Student: The target is a phage tail assembly chaperone from Pseudomonadota, and the site is a mostly helical surface with adjoining loops.

Target sequence: MSNETDNVITLENPITRGEQSITVITLMKPNAGTLRGVSLAAVANAEVDALIKVLPRITSPSLTEQEVSALDLVDMVALAGKVVGFLSPASAR

Starting minibinder, 84 residues: MTEEEAEKIIKAAKKLAKKIEATPRMKRVGNELIPVFRFRDGKYDGAVNLISKKGIFELVVLSENKKIKKIIKEEMEEVVKELN

Folding the sequences together gives this model.
Amino acid sequence: MSNETDNVITLENPITRGEQSITVITLMKPNAGTLRGVSLAAVANAEVDALIKVLPRITSPSLTEQEVSALDLVDMVALAGKVVGFLSPASAR
Amino acid sequence: MTEEEAEKIIKAAKKLAKKIEATPRMKRVGNELIPVFRFRDGKYDGAVNLISKKGIFELVVLSENKKIKKIIKEEMEEVVKELN
Repeated sequence: MSNETDNVITLENPITRGEQSITVITLMKPNAGTLRGVSLAAVANAEVDALIKVLPRITSPSLTEQEVSALDLVDMVALAGKVVGFLSPASAR
Repeated sequence: MTEEEAEKIIKAAKKLAKKIEATPRMKRVGNELIPVFRFRDGKYDGAVNLISKKGIFELVVLSENKKIKKIIKEEMEEVVKELN
């Protein structure tokens, strides 16, 4: 509720969709269904294959797996940080 | 994070970058600083993000190269211990 700024990532390398450019990604807190079919340990360890599956489910605008796999490493690790943070009770701050 | 914590992260990233002959970059994302490393072996990079949980820091490391990912994780782990 009060963490909107903490859940927003500005991409260093925007994603292009035709004439549109996605620059700002908002991450939503995952629930158990979000992790369906994905190893929790793999997500917690920031494994790329796991992140490619999870990020489409929790990003707004919703990214495709191909867009996630094409992200610049700086942008990918920023998103990964938010995902890992959501999985930890301590991330509540 | 505090400015002092950010400075420790920057120092560690620069030190690690010298060891792996990478070029460090620091990017601010919200309250986080993200050091990015580029390796000499083509275009593979490493990146590390230090996230905060209840005032406790955790390391998130990405690299397409498993060997480089391990090196970054091991070297940056000491910074995490100092911050915690």

How do they meet?

Tutor: The structures are computed rather than measured, so every binding effect is a prediction. The binder's strands lay I34, V36, A47, I51, V60 and L62 against the target's largely nonpolar stretch from L73 to V84. Binder N49 hydrogen-bonds to the backbone of target V77.

Student: Does E32->V/L62->E in the binder hurt or help binding?

Tutor: It hurts badly in the prediction. On strand 4, L62 rests against target A46, L73, M76 and V77, while E32 on strand 2 grazes target K82. The variant has no reliable placement, possibly because it puts a charge against that greasy patch.

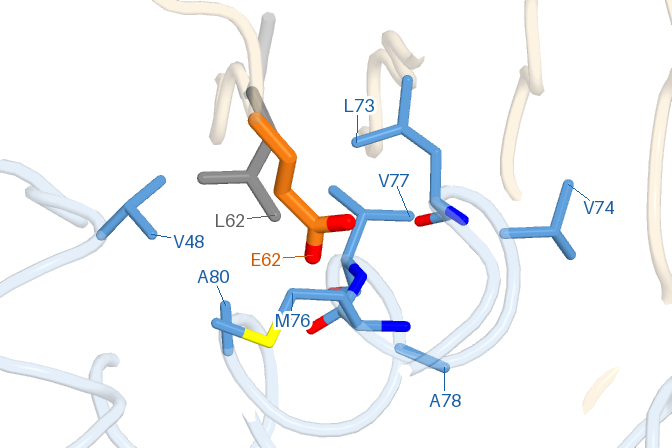
L62->E overlaid on the earlier pose near target L73, M76 and V77, with the old side chain gray, the new orange and target residues blue. In every panel, a dashed line is a polar contact in that particular model; the discussion ignores those that don't recur across predictions.

Student: What does K54->D/L62->V do to the strength of the complex?

Tutor: It is predicted to strengthen it, making this the current lead. V62 keeps target M76 and V77 but releases A46 and L73, and loop residue 54 loosens against target A90. Binder K27 trades target V74 for A78, a salt bridge to D75 and a hydrogen bond to T10's backbone. A smaller nonpolar residue apparently suffices at 62.

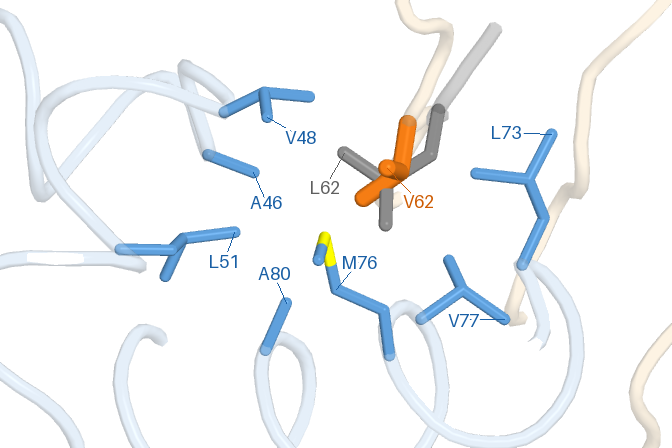
L62->V beside target A46, L73, M76 and V77.

Student: Is binding lost with R28->M/V48->Y?

Tutor: Yes, predicted binding declines sharply, with no convincing complex. In the current lead, R28 on strand 1 has no lasting target contact, and V48 on strand 3 only brushes target V77, so lost contacts hardly explain it.

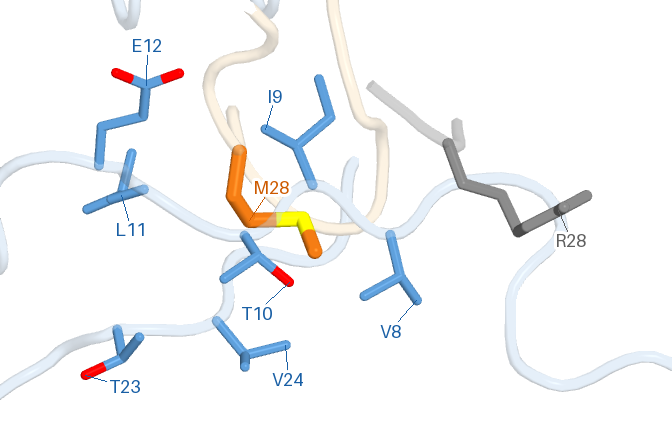
R28->M overlaid on the earlier pose near target T10 and E12.

Student: Would E58->L/K67->E make the binder better?

Tutor: Probably, yes, and the prediction makes it the current lead. Position 58 on strand 4 goes from grazing target V84 to grazing S88, while 67 on helix 2 stays clear. Binder K27, I34 and D54 gain packing on target V74, V77 and A90 respectively, though binder R25 and K27 lose polar links. The benefit may be indirect.

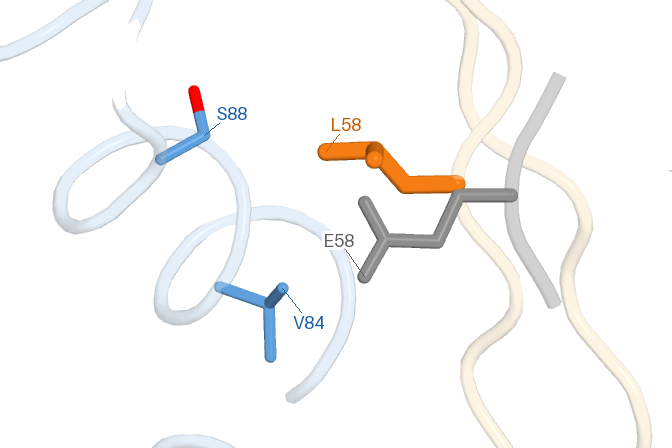
E58->L beside target V84 and S88.

Student: Is binding preserved in the R28->L/V48->I variant?

Tutor: No, modeled binding is greatly reduced. L28 loses a faint touch on target E12, and I48 still skims target V77. Binder K27 gains a salt bridge to target E12, but binder N49 loses both its hydrogen bond and its packing with V77, which may be the real cost.

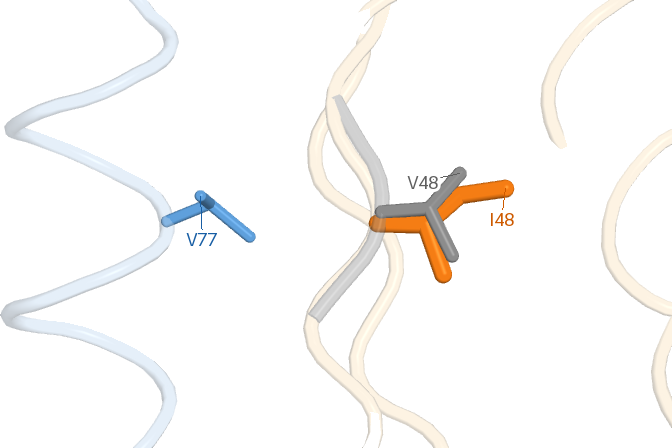
Binder V48->I beside target V77.

Student: Tell me whether V48->S/V79->L hurts or helps.

Tutor: It is expected to hurt greatly, and no dependable pose emerges. Binder V48 hardly meets the target and V79 on helix 2 has no stable contact, so the trouble could lie within the binder's fold.

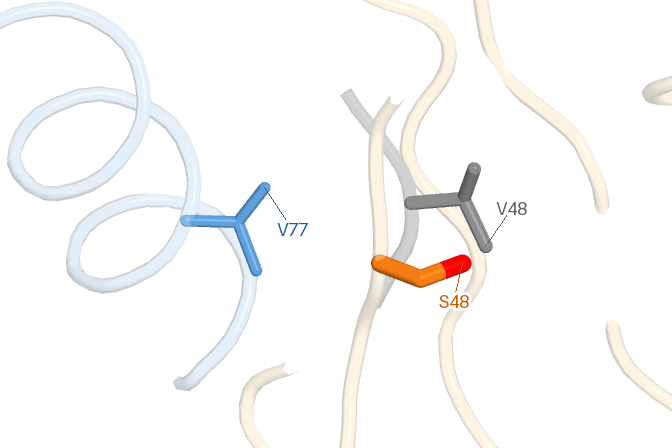
Binder V48->S beside target V77.

Student: What does V29->L/V60->T do to the complex?

Tutor: It weakens it severely in the model. L29 on strand 1 gains target I9, while T60 on strand 4 keeps target A80 but swaps V84 for G81. Binder I51 also loses V84, and D54 leaves target A90. New salt bridges elsewhere do not compensate, suggesting that nonpolar cover over V84 matters.

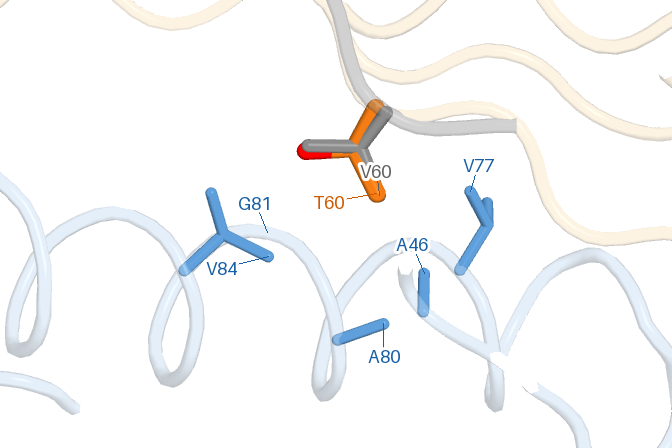
V60->T beside target A80, G81 and V84.

Student: Is binding lost with A47->Y/D54->I?

Tutor: Yes, computed binding falls steeply, leaving no trustworthy arrangement. A47 on strand 3 fits against target L73 and V77, where tyrosine may lack room. Replacing D54, which lies against target A90, could also contribute.

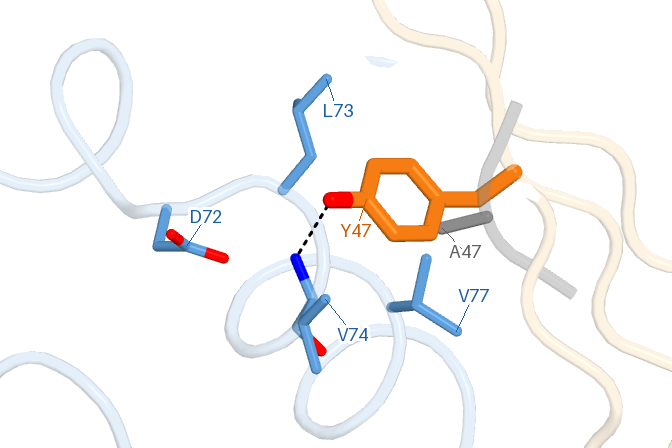
A47->Y beside target L73 and V77.

Student: Would D54->T/V61->L improve the binder?

Tutor: Probably not; it looks far worse, with no credible docking. D54 contacts target A90, and V61 on strand 4 lightly touches target N45 and A46. Those contacts do not reveal which replacement does the damage.

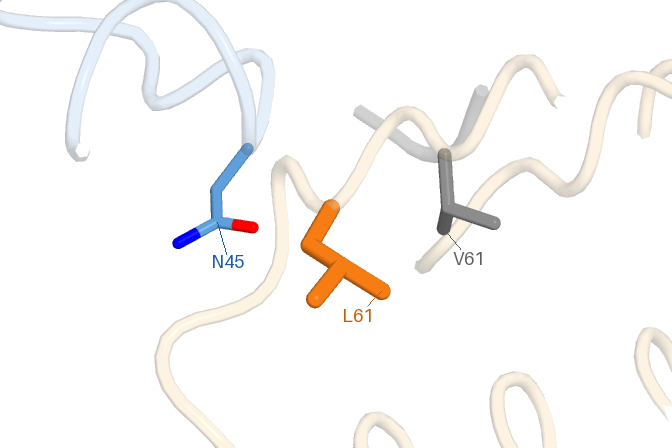
V61->L beside target N45.

Student: Is binding preserved with D45->R/E64->Y?

Tutor: Preserved and improved, by prediction, so this becomes the current lead. Loop residue E64 has no persistent contact, whereas Y64 lies against target V48 and L73 and hydrogen-bonds to the backbone of target S69. Position 45 on strand 3 just skims L73 either way, so tyrosine's ring and hydroxyl are the likelier explanation, though neither replacement appears alone.

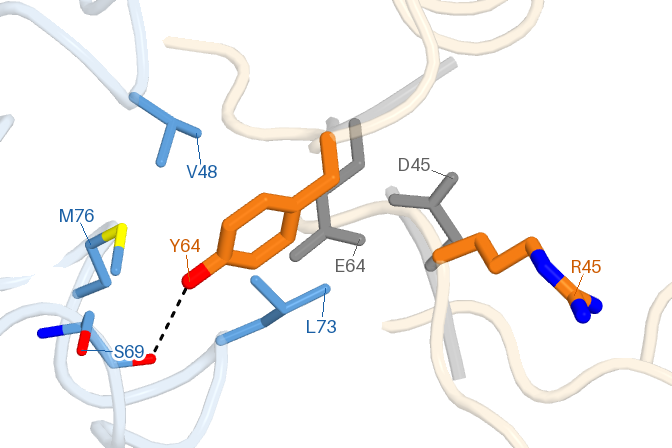
E64->Y and D45->R beside target V48, S69 and L73.

Student: Does N49->V/Y64->V hurt or help?

Tutor: It hurts predicted binding greatly. V49 on strand 3 touches target V77 and G81 but loses the backbone hydrogen bond. V64 retains target L73 while losing V48 and S69, and binder D54 leaves target A90. Valine's side chain cannot hydrogen-bond, which plausibly matters at both positions.

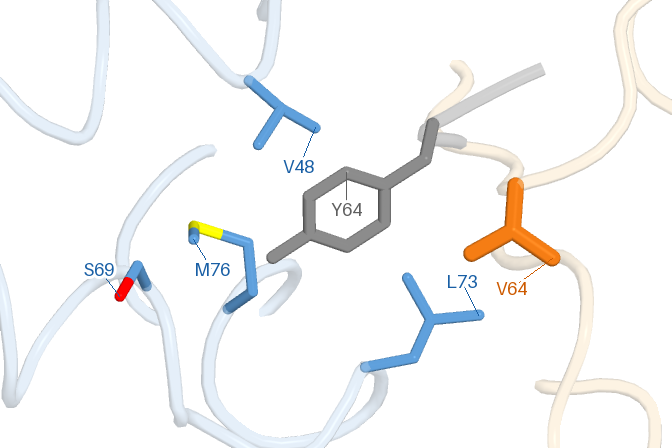
Y64->V beside target V48, S69 and L73.

Student: How does I34->F/V60->L affect the strength of the complex?

Tutor: It weakens the modeled complex drastically, leaving its geometry uncertain. I34 on strand 2 covers target V74, V77 and A78, and V60 covers target A80, G81 and V84. Alanine and glycine let a helix approach closely, so larger side chains may push it away.

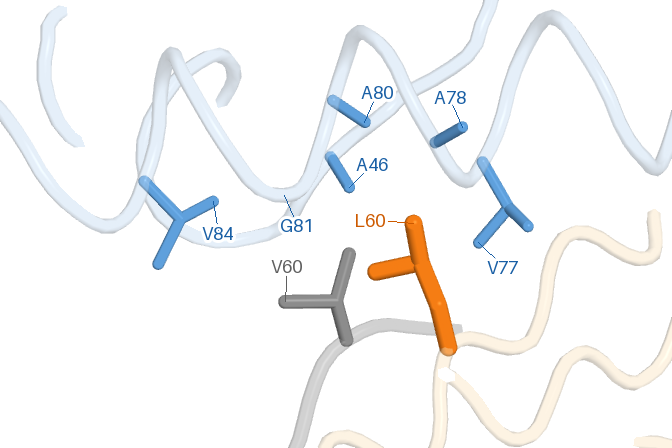
V60->L overlaid on the earlier pose near target A80, G81 and V84.

Student: Is binding lost with K14->R/V29->E?

Tutor: Yes, predicted binding declines. Position 14 on helix 1 stays out of contact. V29 grazes target T10, V74 and A78, whereas E29 leans on target I9. A carboxylate may suit that nonpolar neighbor poorly, even though binder R25 and K27 gain salt bridges.

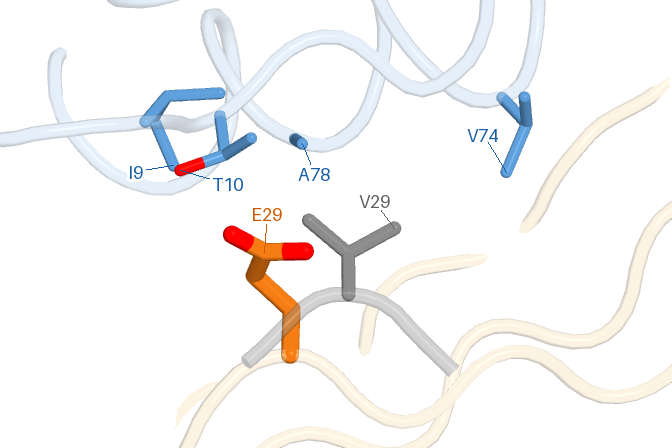
V29->E beside target I9, T10, V74 and A78.

Student: Would K8->L/P35->A make the binder better?

Tutor: Probably, yes; predicted binding improves and it becomes the current lead. Neither position 8 on helix 1 nor 35 on strand 2 holds the target, before or after. Binder R25 and K27 gain salt bridges to target E12, and binder E32 to target K82, while K27 and I34 release target V74. Removing a proline might relax the strand, but its share cannot be separated from L8's.

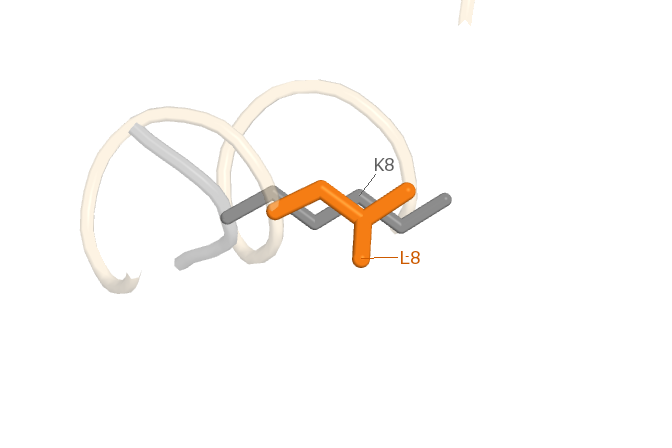
K8->L, with no target residue close enough to draw.

Student: Is binding preserved in the V48->A/K73->R variant?

Tutor: Yes, essentially preserved in the model, and the current lead stays. A48 brushes target V77 as valine does. On helix 2, K73 hydrogen-bonds to target N45 and R73 bonds to that residue's backbone, so arginine seems to do a similar job.

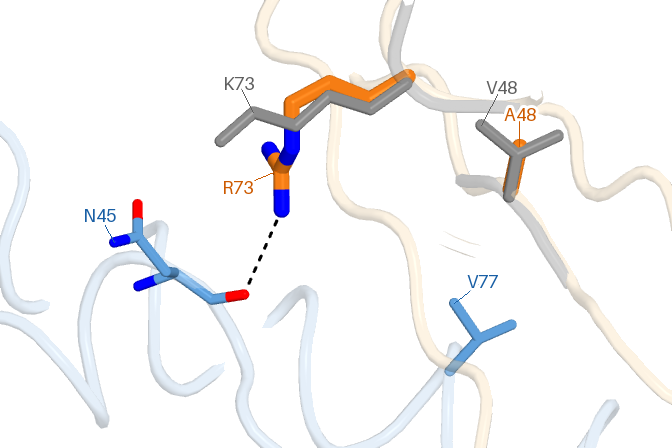
K73->R and V48->A beside target N45 and V77.

Student: Tell me whether A47->M/S63->M hurts or helps.

Tutor: It is predicted to hurt severely, with no well-defined complex. Loop residue S63 scarcely reaches target V48, but A47 sits directly on target L73 and V77. As with tyrosine, crowding at 47 is plausible, although both variants carry a second replacement.

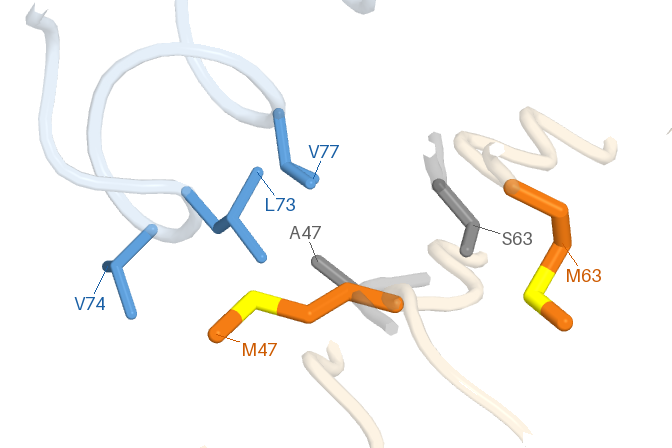
A47->M and S63->M with target L73, V74 and V77.

Student: What does K27->N/K73->Y do to the complex?

Tutor: It weakens it, by prediction. On strand 1, K27's salt bridge to target E12 fades to a slight touch with asparagine, and Y73 loses the hydrogen bond to target N45. Both positions seem to benefit from a long, positively charged side chain.

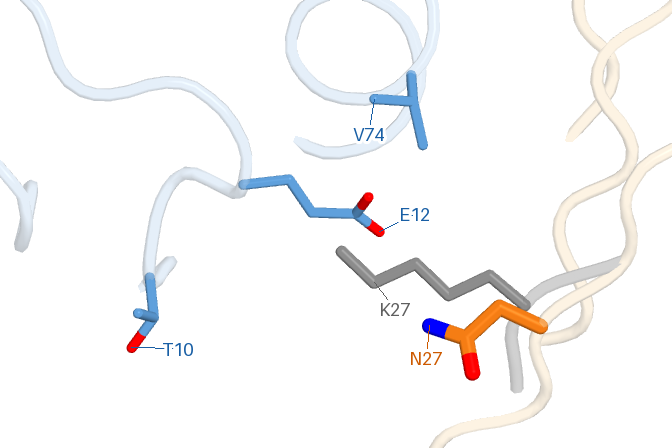
K27->N beside target T10, E12 and V74.

Student: Which design comes out best, and what does this target want?

Tutor: The best carries K8->L/P35->A/D45->R/K54->D/E58->L/L62->V/E64->Y/K67->E. It is predicted to bind far better than the start, with a confidently modeled interface.

Final sequence: MTEEEAELIIKAAKKLAKKIEATPRMKRVGNELIAVFRFRDGKYRGAVNLISKDGIFLLVVVSYNKEIKKIIKEEMEEVVKELN

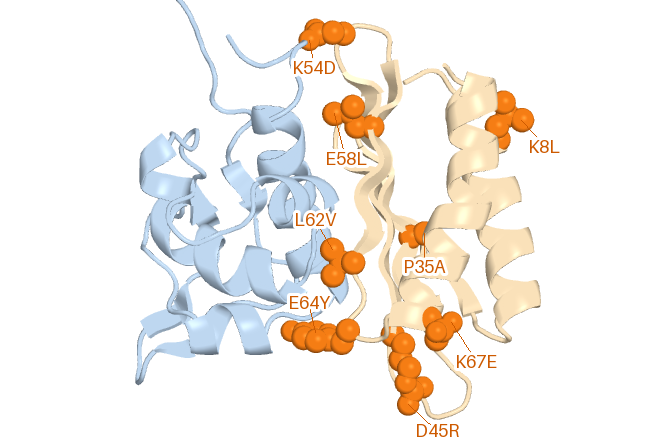
The whole final complex, with the target pale blue, the binder pale orange and side chains that differ from the start as orange spheres.

Tutor: The predictions favor compact nonpolar side chains against the target's L73 to V84 stretch: binder I34, V36, A47, I51, V60 and V62. They also favor hydrogen bonds to the target's backbone from binder N49 and Y64, whose ring covers target V48 and L73.

Around that core, they favor basic binder residues at 25 and 27 facing target E12, an acid at 32 facing target K82, and long donors at 69 and 73 reaching target N45. Binder K53 and D54 meet target G85, A90 and S91.

They disfavor extra bulk at binder 34, 47 and 60, a polar residue at 60, negative charge at 29 or 62, and valines at 49 and 64. Binder position 48 tolerates alanine, while variants with tyrosine, isoleucine or serine there fare much worse. Because every variant pairs two replacements, each single-position preference remains an inference.